Fitting an antibody to the DUF7683 domain

How does an antibody grip a site where a small, polar loop lies among charged side chains and patches of aromatic and aliphatic surface? Polar groups that lose their water need new partners, and the greasy patches need a matching shape. That is the problem posed by the DUF7683 domain-containing protein from the Rhizobium/Agrobacterium group.

Our target sequence is: MQKVERYIASFEKTGSRLLIKKVRIPGDDLEYLKTIFAVKDDDPCMYDYYDLTEDLAEKLIERYGFEFSFSEFDYALGAEAV

We start from this antibody Fv: VH: QVQLQQPGTDLVKPGASVKLSCKASGYTFTYNYMHWVKQRPGQGLEWIGNINLRDGSTNQNEKFKNKATLTVDKSSSTAYMHLSSLTSEDSAVYYCAIGDFSGIYWGQGTTLTVSS VL: DIVMTQSQKFMSTSVGDRVSVTCKASQNIKNKLAWYQQKPGQSPKALIYSASNRASGVPDRFTGSGSGTDFTLTISDVQSEDLTEYFCEQGDSDPLTFGGGTKLEIK

Backbone model:
């Protein structure tokens, strides 16, 4: 398994849709993330990007204390090799 | 650093269709939006629309909804814009662009000439 | 659609001068304003995004300011290569819209 850092990326919802922020997910929490995202068959380690819905965001708030504003932003879970 | 490669020119006849390409490198292709912009000589810039490179969903300027169709091929890191029913008004330079918190990056542009 | 107005199409200046290009939005666009430079036959080059953030590799002499509806691009110590066209873009809402451009010319 490759070492990665995982994060929530924030995109402006309208207009330029700039990628404006990344917030790191602390620790190696792959097994938890697999319990809440629909993992792609060809991506068992979740190296690809996964869109966040409001329902998923509620779980991430509970676990990590993130803040979301879906009226202004779209969000996705991402991973980068370390 | 981001690089967006577009073919330099394309010459087509009225009534035909064309598929313009924009190939990205040096950037994480699949989690950003790619925008398409039209520039006619002596006229301003017009936003055609964008495509979410992650899932292929699009947002388009109503003016272009029946003219342009945006698609993406993630395996080749290439976005496409299909222009249909070409007229002389479609002669222009067409750009692709990507932006994030480090800057806004434009392709070189494809000069499309529609001529009989 | 949000109309972006650059009231001066041409501005005369000299190398070494300080010049300001203005851009006005027809409604509040917060800080969602970009400035571009475009030389003849070239693609636009981003100078400023989000009203005041300099893009990577852009010299310090380019400064963006303003918010809401009134925005300014200031070029201090104008260089000969700066004598070209500048335009603004709002990135707040669809459709994205551009100013008509301002050409800086030698005085």
């Amino acid at each position: 398994m490759q070492k990665v850092e995982r994060y929530i990326a924030s995109f402006e919802k309208t207009g330029s849709r700039l990628l404006i922020k990344k917030v790191r997910i602390p620790g190696d929490d792959l097994e938890y993330l697999k319990t809440i995202f629909a993992v792609k068959d060809d991506d068992p380690c979740m190296y690809d990007y996964y869109d966040l819905t409001e329902d998923l965001a509620e779980k991430l708030i509970e676990r990590y204390g993130f803040e979301f504003s879906f009226s202004e932003f779209d969000y996705a879970l991402g991973a980068e090799a370390v | 650093q981001v690089q967006l490669q577009q073919p330099g020119t394309d010459l087509v006849k009225p009534g035909a269709s064309v598929k313009l390409s924009c190939k990205a490198s040096g950037y994480t292709f699949t989690y950003n939006y790619m925008h398409w912009v039209k520039q006619r000589p002596g006229q301003g810039l017009e936003w055609i629309g964008n495509i979410n490179l992650r899932d292929g969903s699009t947002n388009q300027n109503e003016k272009f909804k029946n003219k342009a169709t945006l698609t993406v091929d993630k395996s080749s890191s290439t976005a496409y814009m299909h222009l249909s029913s070409l007229t002389s008004e479609d002669s222009a330079v067409y750009y692709c662009a990507i932006g994030d918190f480090s800057g806004i990056y434009w392709g070189q542009g494809t000069t499309l000439t529609v001529s009989s | 659609d949000i109309v972006m107005t650059q009231s001066q199409k041409f501005m005369s200046t000299s190398v070494g001068d300080r010049v300001s290009v203005t851009c006005k939005a027809s409604q509040n666009i917060k800080n969602k304003l970009a400035w571009y430079q475009q030389k003849p036959g070239q693609s636009p080059k981003a100078l400023i995004y989000s009203a005041s953030n300099r893009a990577s590799g852009v010299p310090d002499r380019f400064t963006g300011s303003g918010s809401g509806t009134d925005f300014t691009l200031t070029i201090s110590d104008v260089q000969s290569e700066d004598l070209t066209e500048y335009f603004c873009e709002q990135g707040d809402s669809d459709p994205l819209t551009f100013g008509g451009g301002t050409k800086l010319e030698i005085k």

Numbering is sequential along each chain. Antibody residues are marked VH or VL, and unmarked residues belong to the target. All structures here are computed, and each change is judged from the predicted interface, with nothing measured.

We begin with VH Arg54→Tyr, in CDR-H2, where the arginine lies against Tyr49 and forms a salt bridge with Asp51. The mutant ranks higher and becomes our template, the design on which further substitutions are made. The pose shifts, and the tyrosine contacts Asp48 and Tyr49 while hydrogen bonding to Lys40 and the Tyr49 backbone. A ring with a polar tip may suit this mixed surface better than a flexible cation.

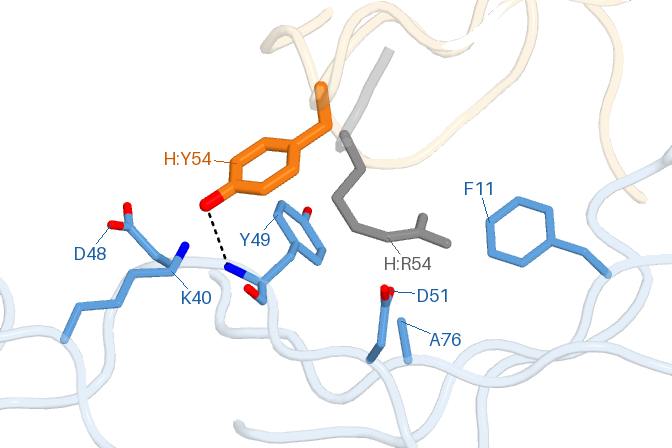
VH Arg54→Tyr near Lys40, Asp48, Tyr49 and Asp51, with the old side chain gray, the new one orange and target residues blue. Only one of the repeated predictions is pictured each time, with dashes for its possible hydrogen bonds; the discussion ignores those that don't recur across predictions.

Next comes VH Asn32→Ser + VH Tyr33→His, in CDR-H1. Both original residues touch Phe11, and the tyrosine also rests against Arg17. This is a poorer predicted binder, so the template stays. Histidine still meets Arg17, but serine only grazes Phe11. The smaller pair probably covers that ring less well, though we cannot separate their effects.

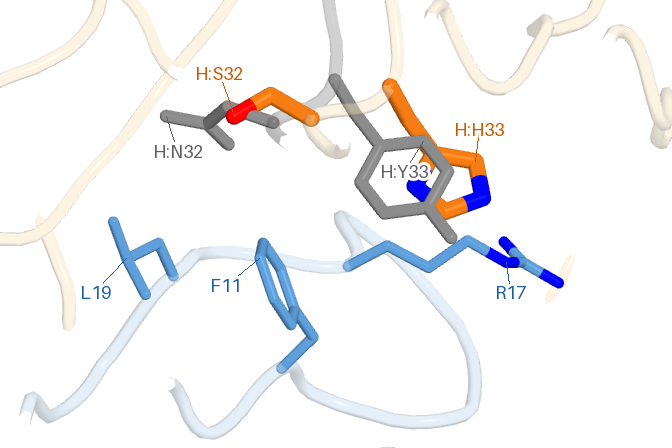
VH Asn32→Ser + VH Tyr33→His, with Phe11, Arg17 and Leu19.

In VH Asn52→Arg + VH Ile104→Leu, neither original residue has a consistent contact with the target. The mutant is expected to be a stronger binder, and both substitutions are carried forward. Arginine just reaches Asp51, leucine in CDR-H3 settles against Ser16, and CDR-H1 gains hydrogen bonds to Tyr49 and the Arg17 backbone. Charge complementarity, packing or both could be responsible.

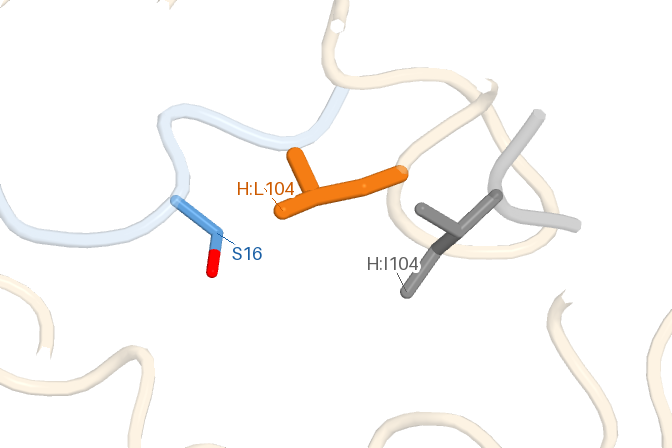
VH Ile104→Leu beside Ser16.

Now consider VH Tyr33→Glu, which replaces the ring lying against Arg17 with an acid. It ranks far lower and is dropped. We might imagine a new salt bridge, but the prediction yields no reliable pose to inspect. Possibly a broad ring supports the arginine in a way that an opposite charge cannot.

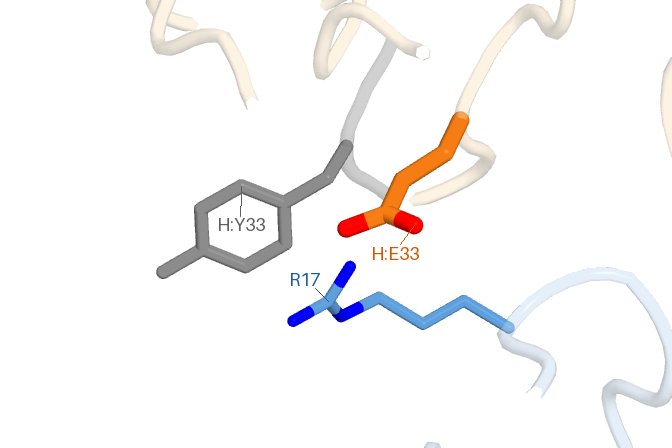
VH Tyr33→Glu beside Arg17.

In CDR-L3, VL Asp92→Glu lengthens a residue whose backbone hydrogen bonds to Thr14. The ranking is about the same, and we keep aspartate. The bond survives, as we would expect of a contact made by the main chain.

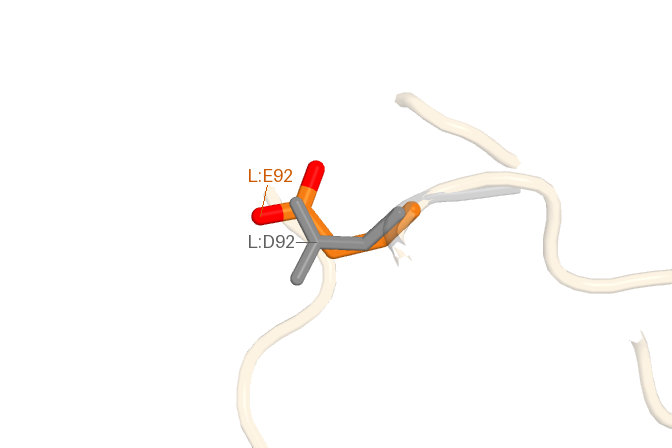
VL Asp92→Glu, with no target residue close enough to show.

VH Tyr31→Gly removes a side chain that touches Phe11, Tyr49 and Ala76 and hydrogen bonds to Asp51. Predicted binding hardly changes, and the template keeps its tyrosine. Glycine only skims Phe11 and Tyr49, but VH Arg52 now forms a salt bridge with Asp51, which may offset the loss.

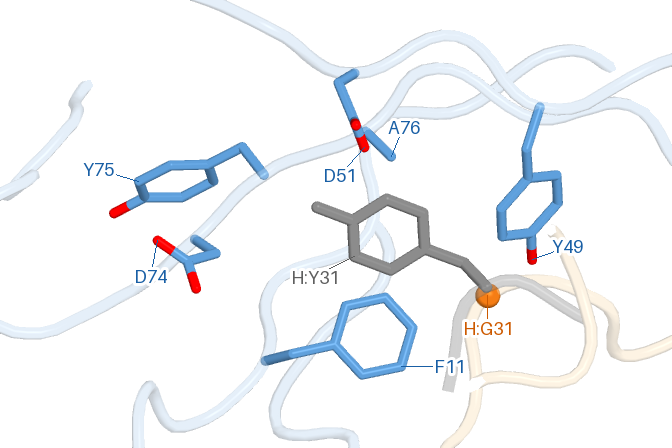
VH Tyr31→Gly among Phe11, Tyr49, Asp51 and Ala76.

Take VH Phe29→Leu + VL Gly91→Ala. The phenylalanine contacts Phe11, while the glycine bonds to Ser16, backbone to backbone. This mutant ranks about level with the template and is not adopted. Leucine merely brushes Tyr49, and alanine preserves the Ser16 bond, although VL Asp94 loses its bond to Gly15. There appears to be room for a methyl group.

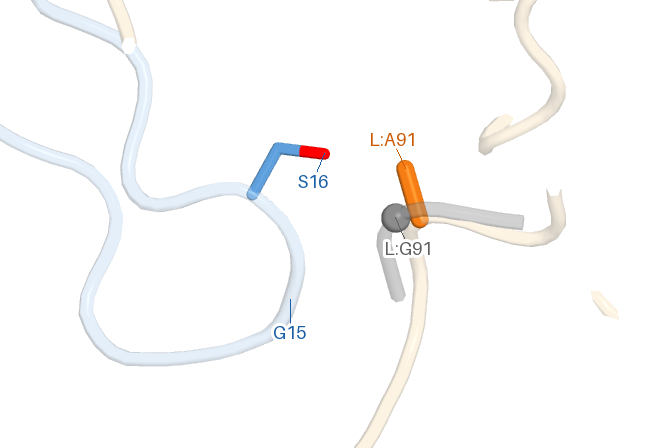
VL Gly91→Ala beside Gly15 and Ser16.

VH His35→Tyr changes a residue that sits against Ser16 and hydrogen bonds to its backbone. The result is a far poorer predicted binder, so histidine stays. Tyrosine makes the same kinds of contact, so these alone do not explain the drop. Elsewhere, VH Asn32 loses Phe11 and Arg17, and VH Thr28 loses its bond to Tyr49, suggesting that the larger ring unsettles CDR-H1.

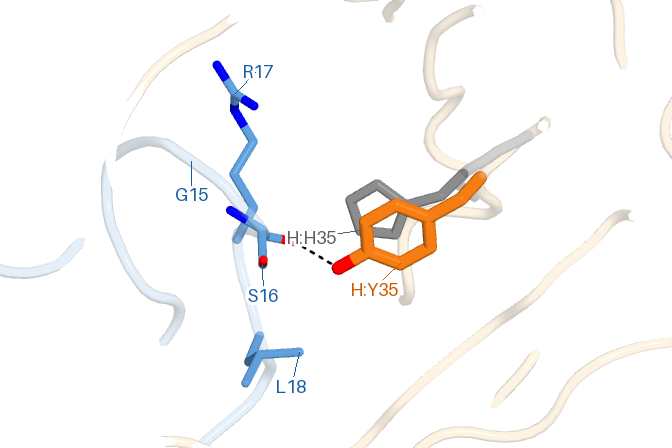
VH His35→Tyr against the loop from Gly15 to Leu18.

With VH Tyr31→Glu + VH Asn32→Asp, we replace residues that both touch Phe11 and that hydrogen bond to Asp51 and the Arg17 backbone, respectively. The mutant ranks far lower and is discarded. Glutamate still reaches Phe11 and Tyr49 but puts negative charge near Asp51, and aspartate loses the Arg17 bond. Since glycine is tolerated at VH position 31, added charge or the loss of the asparagine is a likelier cause than the missing ring.

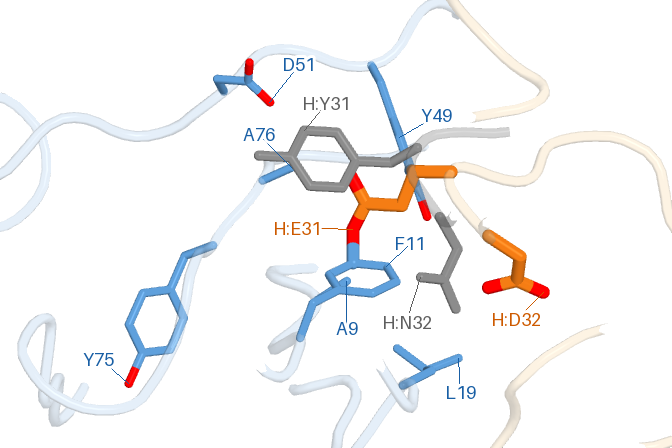
VH Tyr31→Glu + VH Asn32→Asp, with Phe11, Leu19, Tyr49 and Asp51.

In CDR-H3, VH Asp100→Val alters a residue in only light contact with Leu18 and Leu19. This is a better predicted binder, and it becomes the template. Valine's own contacts remain light, but VH Thr30 gains a bond to Asp48, VH Tyr54 bonds to the Asp51 backbone, and VH Tyr31 reaches Tyr75, while VH Phe101 loses some packing. Beside leucines, a nonpolar group may be cheaper to strip of water than a carboxylate.

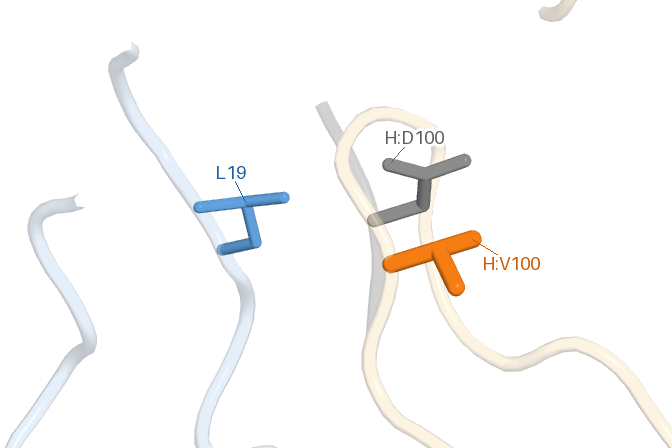
VH Asp100→Val beside Leu19.

We turn to VH Phe29→Ser + VH Leu104→Met. In this template the phenylalanine grazes Tyr49, and the leucine grazes Ser16 and Leu18. The mutant is expected to be a weaker binder and is set aside. Serine sits more firmly against Tyr49 and methionine against Leu18, but hydrogen bonds from VH Thr30 to Asp48 and VL Glu89 to Ser16 disappear. Those losses may outweigh the added packing.

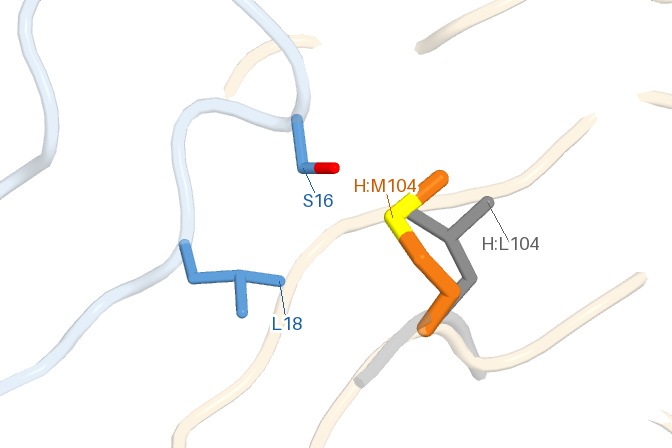
VH Leu104→Met with Ser16 and Leu18.

VH Tyr54→Phe + VL Leu96→Arg changes both the tyrosine bonded to the Asp51 backbone and the leucine covering Gly15 and Ser16. It ranks far lower, leaving the template in place. No dependable pose emerges. Forcing a long cation against the loop could be costly, but the missing hydroxyl may also matter.

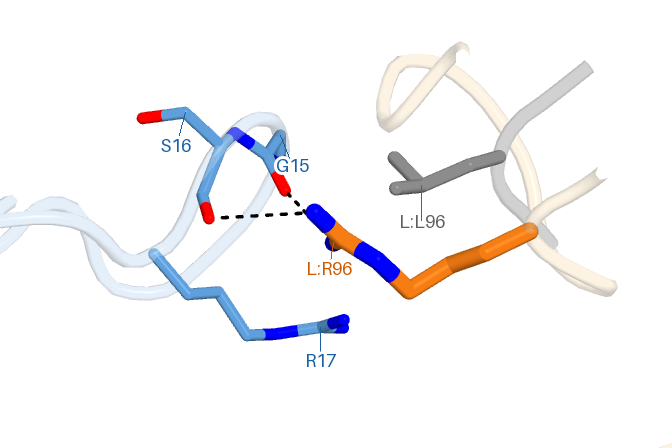
VL Leu96→Arg with Gly15, Ser16 and Arg17.

VH Phe29→Lys puts a charge where the ring lightly touches Tyr49. The ranking is essentially unchanged, and phenylalanine stays. Lysine contacts Asp48, while VH Thr30 loses its bond to that residue, so the trade may be roughly even.

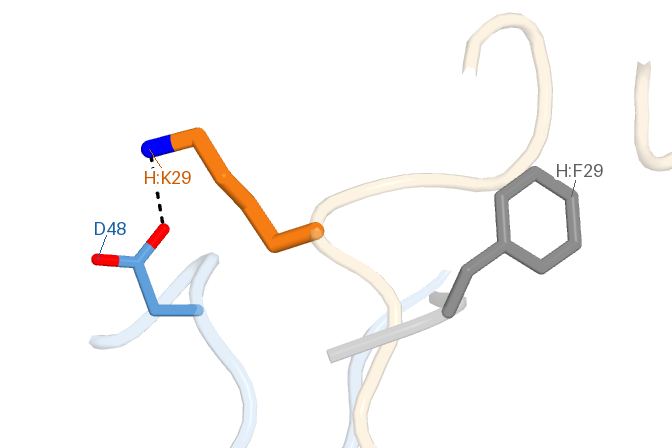
VH Phe29→Lys near Asp48, with the old binder laid onto the new pose.

What about VL Gly91→Val, at the residue that pairs with the Ser16 backbone? It is expected to be a much weaker binder, and we retain glycine. Valine makes only glancing contact with Gly15 and Ser16, and the backbone bond is gone, along with the salt bridge from VL Lys32 to Glu12. A branched side chain probably crowds a space that can accommodate alanine.

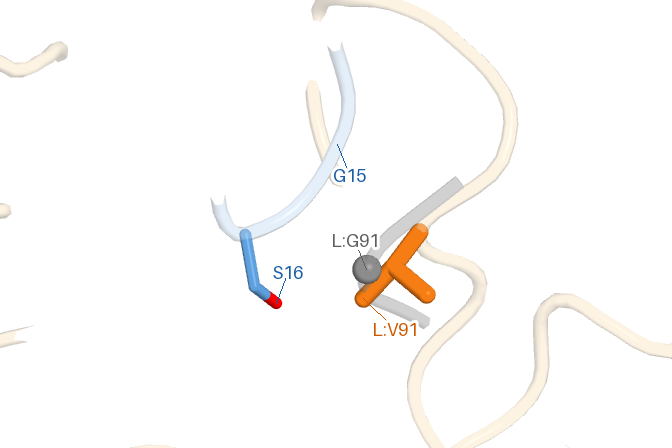
VL Gly91→Val beside Gly15 and Ser16.

In VH Tyr54→Ala + VL Ser93→Asn, the original tyrosine engages Asp51, while the serine skims Thr14 and Gly15. The pair ranks lower and is not kept. Alanine has no consistent target contact, whereas asparagine behaves much like serine. That points toward the lost tyrosine, without isolating it.

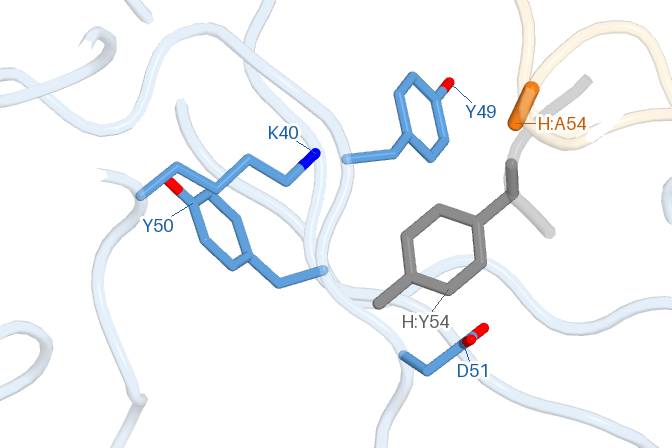
VH Tyr54→Ala with Lys40, Tyr49, Tyr50 and Asp51.

VL Asp92→Tyr places a ring on the residue whose main chain bonds to Thr14. It is a comparable predicted binder, and the template stands. The bond again persists, suggesting that the side chain matters little here.

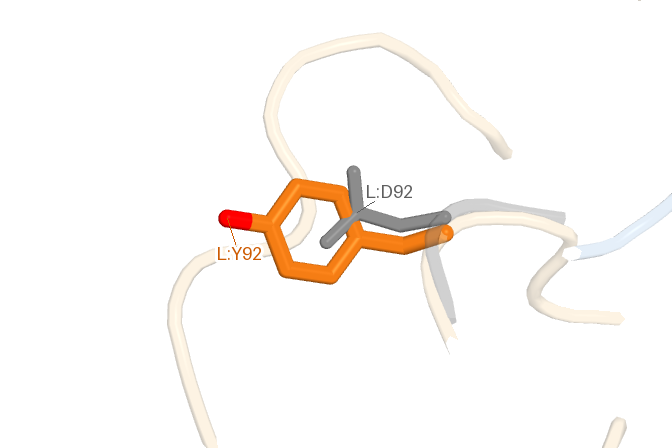
VL Asp92→Tyr, with no target residue within drawing range.

The best design therefore carries VH Asn52→Arg + VH Arg54→Tyr + VH Asp100→Val + VH Ile104→Leu. It ranks far higher than the start, and its interface is predicted with confidence.

Its sequence is: VH: QVQLQQPGTDLVKPGASVKLSCKASGYTFTYNYMHWVKQRPGQGLEWIGNIRLYDGSTNQNEKFKNKATLTVDKSSSTAYMHLSSLTSEDSAVYYCAIGVFSGLYWGQGTTLTVSS VL: DIVMTQSQKFMSTSVGDRVSVTCKASQNIKNKLAWYQQKPGQSPKALIYSASNRASGVPDRFTGSGSGTDFTLTISDVQSEDLTEYFCEQGDSDPLTFGGGTKLEIK

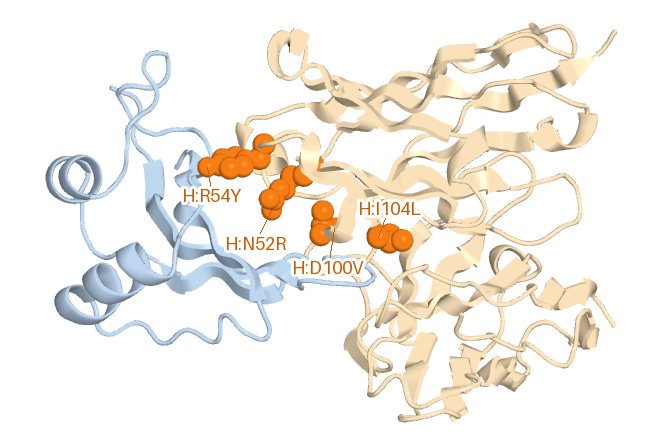
The final complex, with the target pale blue, the antibody pale orange and side chains that differ from the start as orange spheres.

So what does this target want? The predictions favor a close fit to the backbone from Thr14 to Leu19. VL Gly91, VL Asp92, VH Gly99 and VH Phe101 supply main-chain hydrogen bonds, while VH His35, VL Glu89 and VL Leu96 surround Ser16. Arg17 is met by the ring of VH Tyr33 and the acid of VL Asp94, and Glu12 by VL Lys32.

They also favor tyrosine at VH position 54, neutral asparagine at VH 32 against Phe11, nonpolar valine at VH 100, and VH Arg52 with VH Leu104 as a pair. VH Tyr31 covers much aromatic surface but can give way to glycine, and VH 29 and VL 92 allow some variety. The predictions argue against extra bulk at VH 35, branching at VL 91, an acid at VH 33, and acids together at VH 31 and 32. Less certainly, they also argue against arginine at VL 96.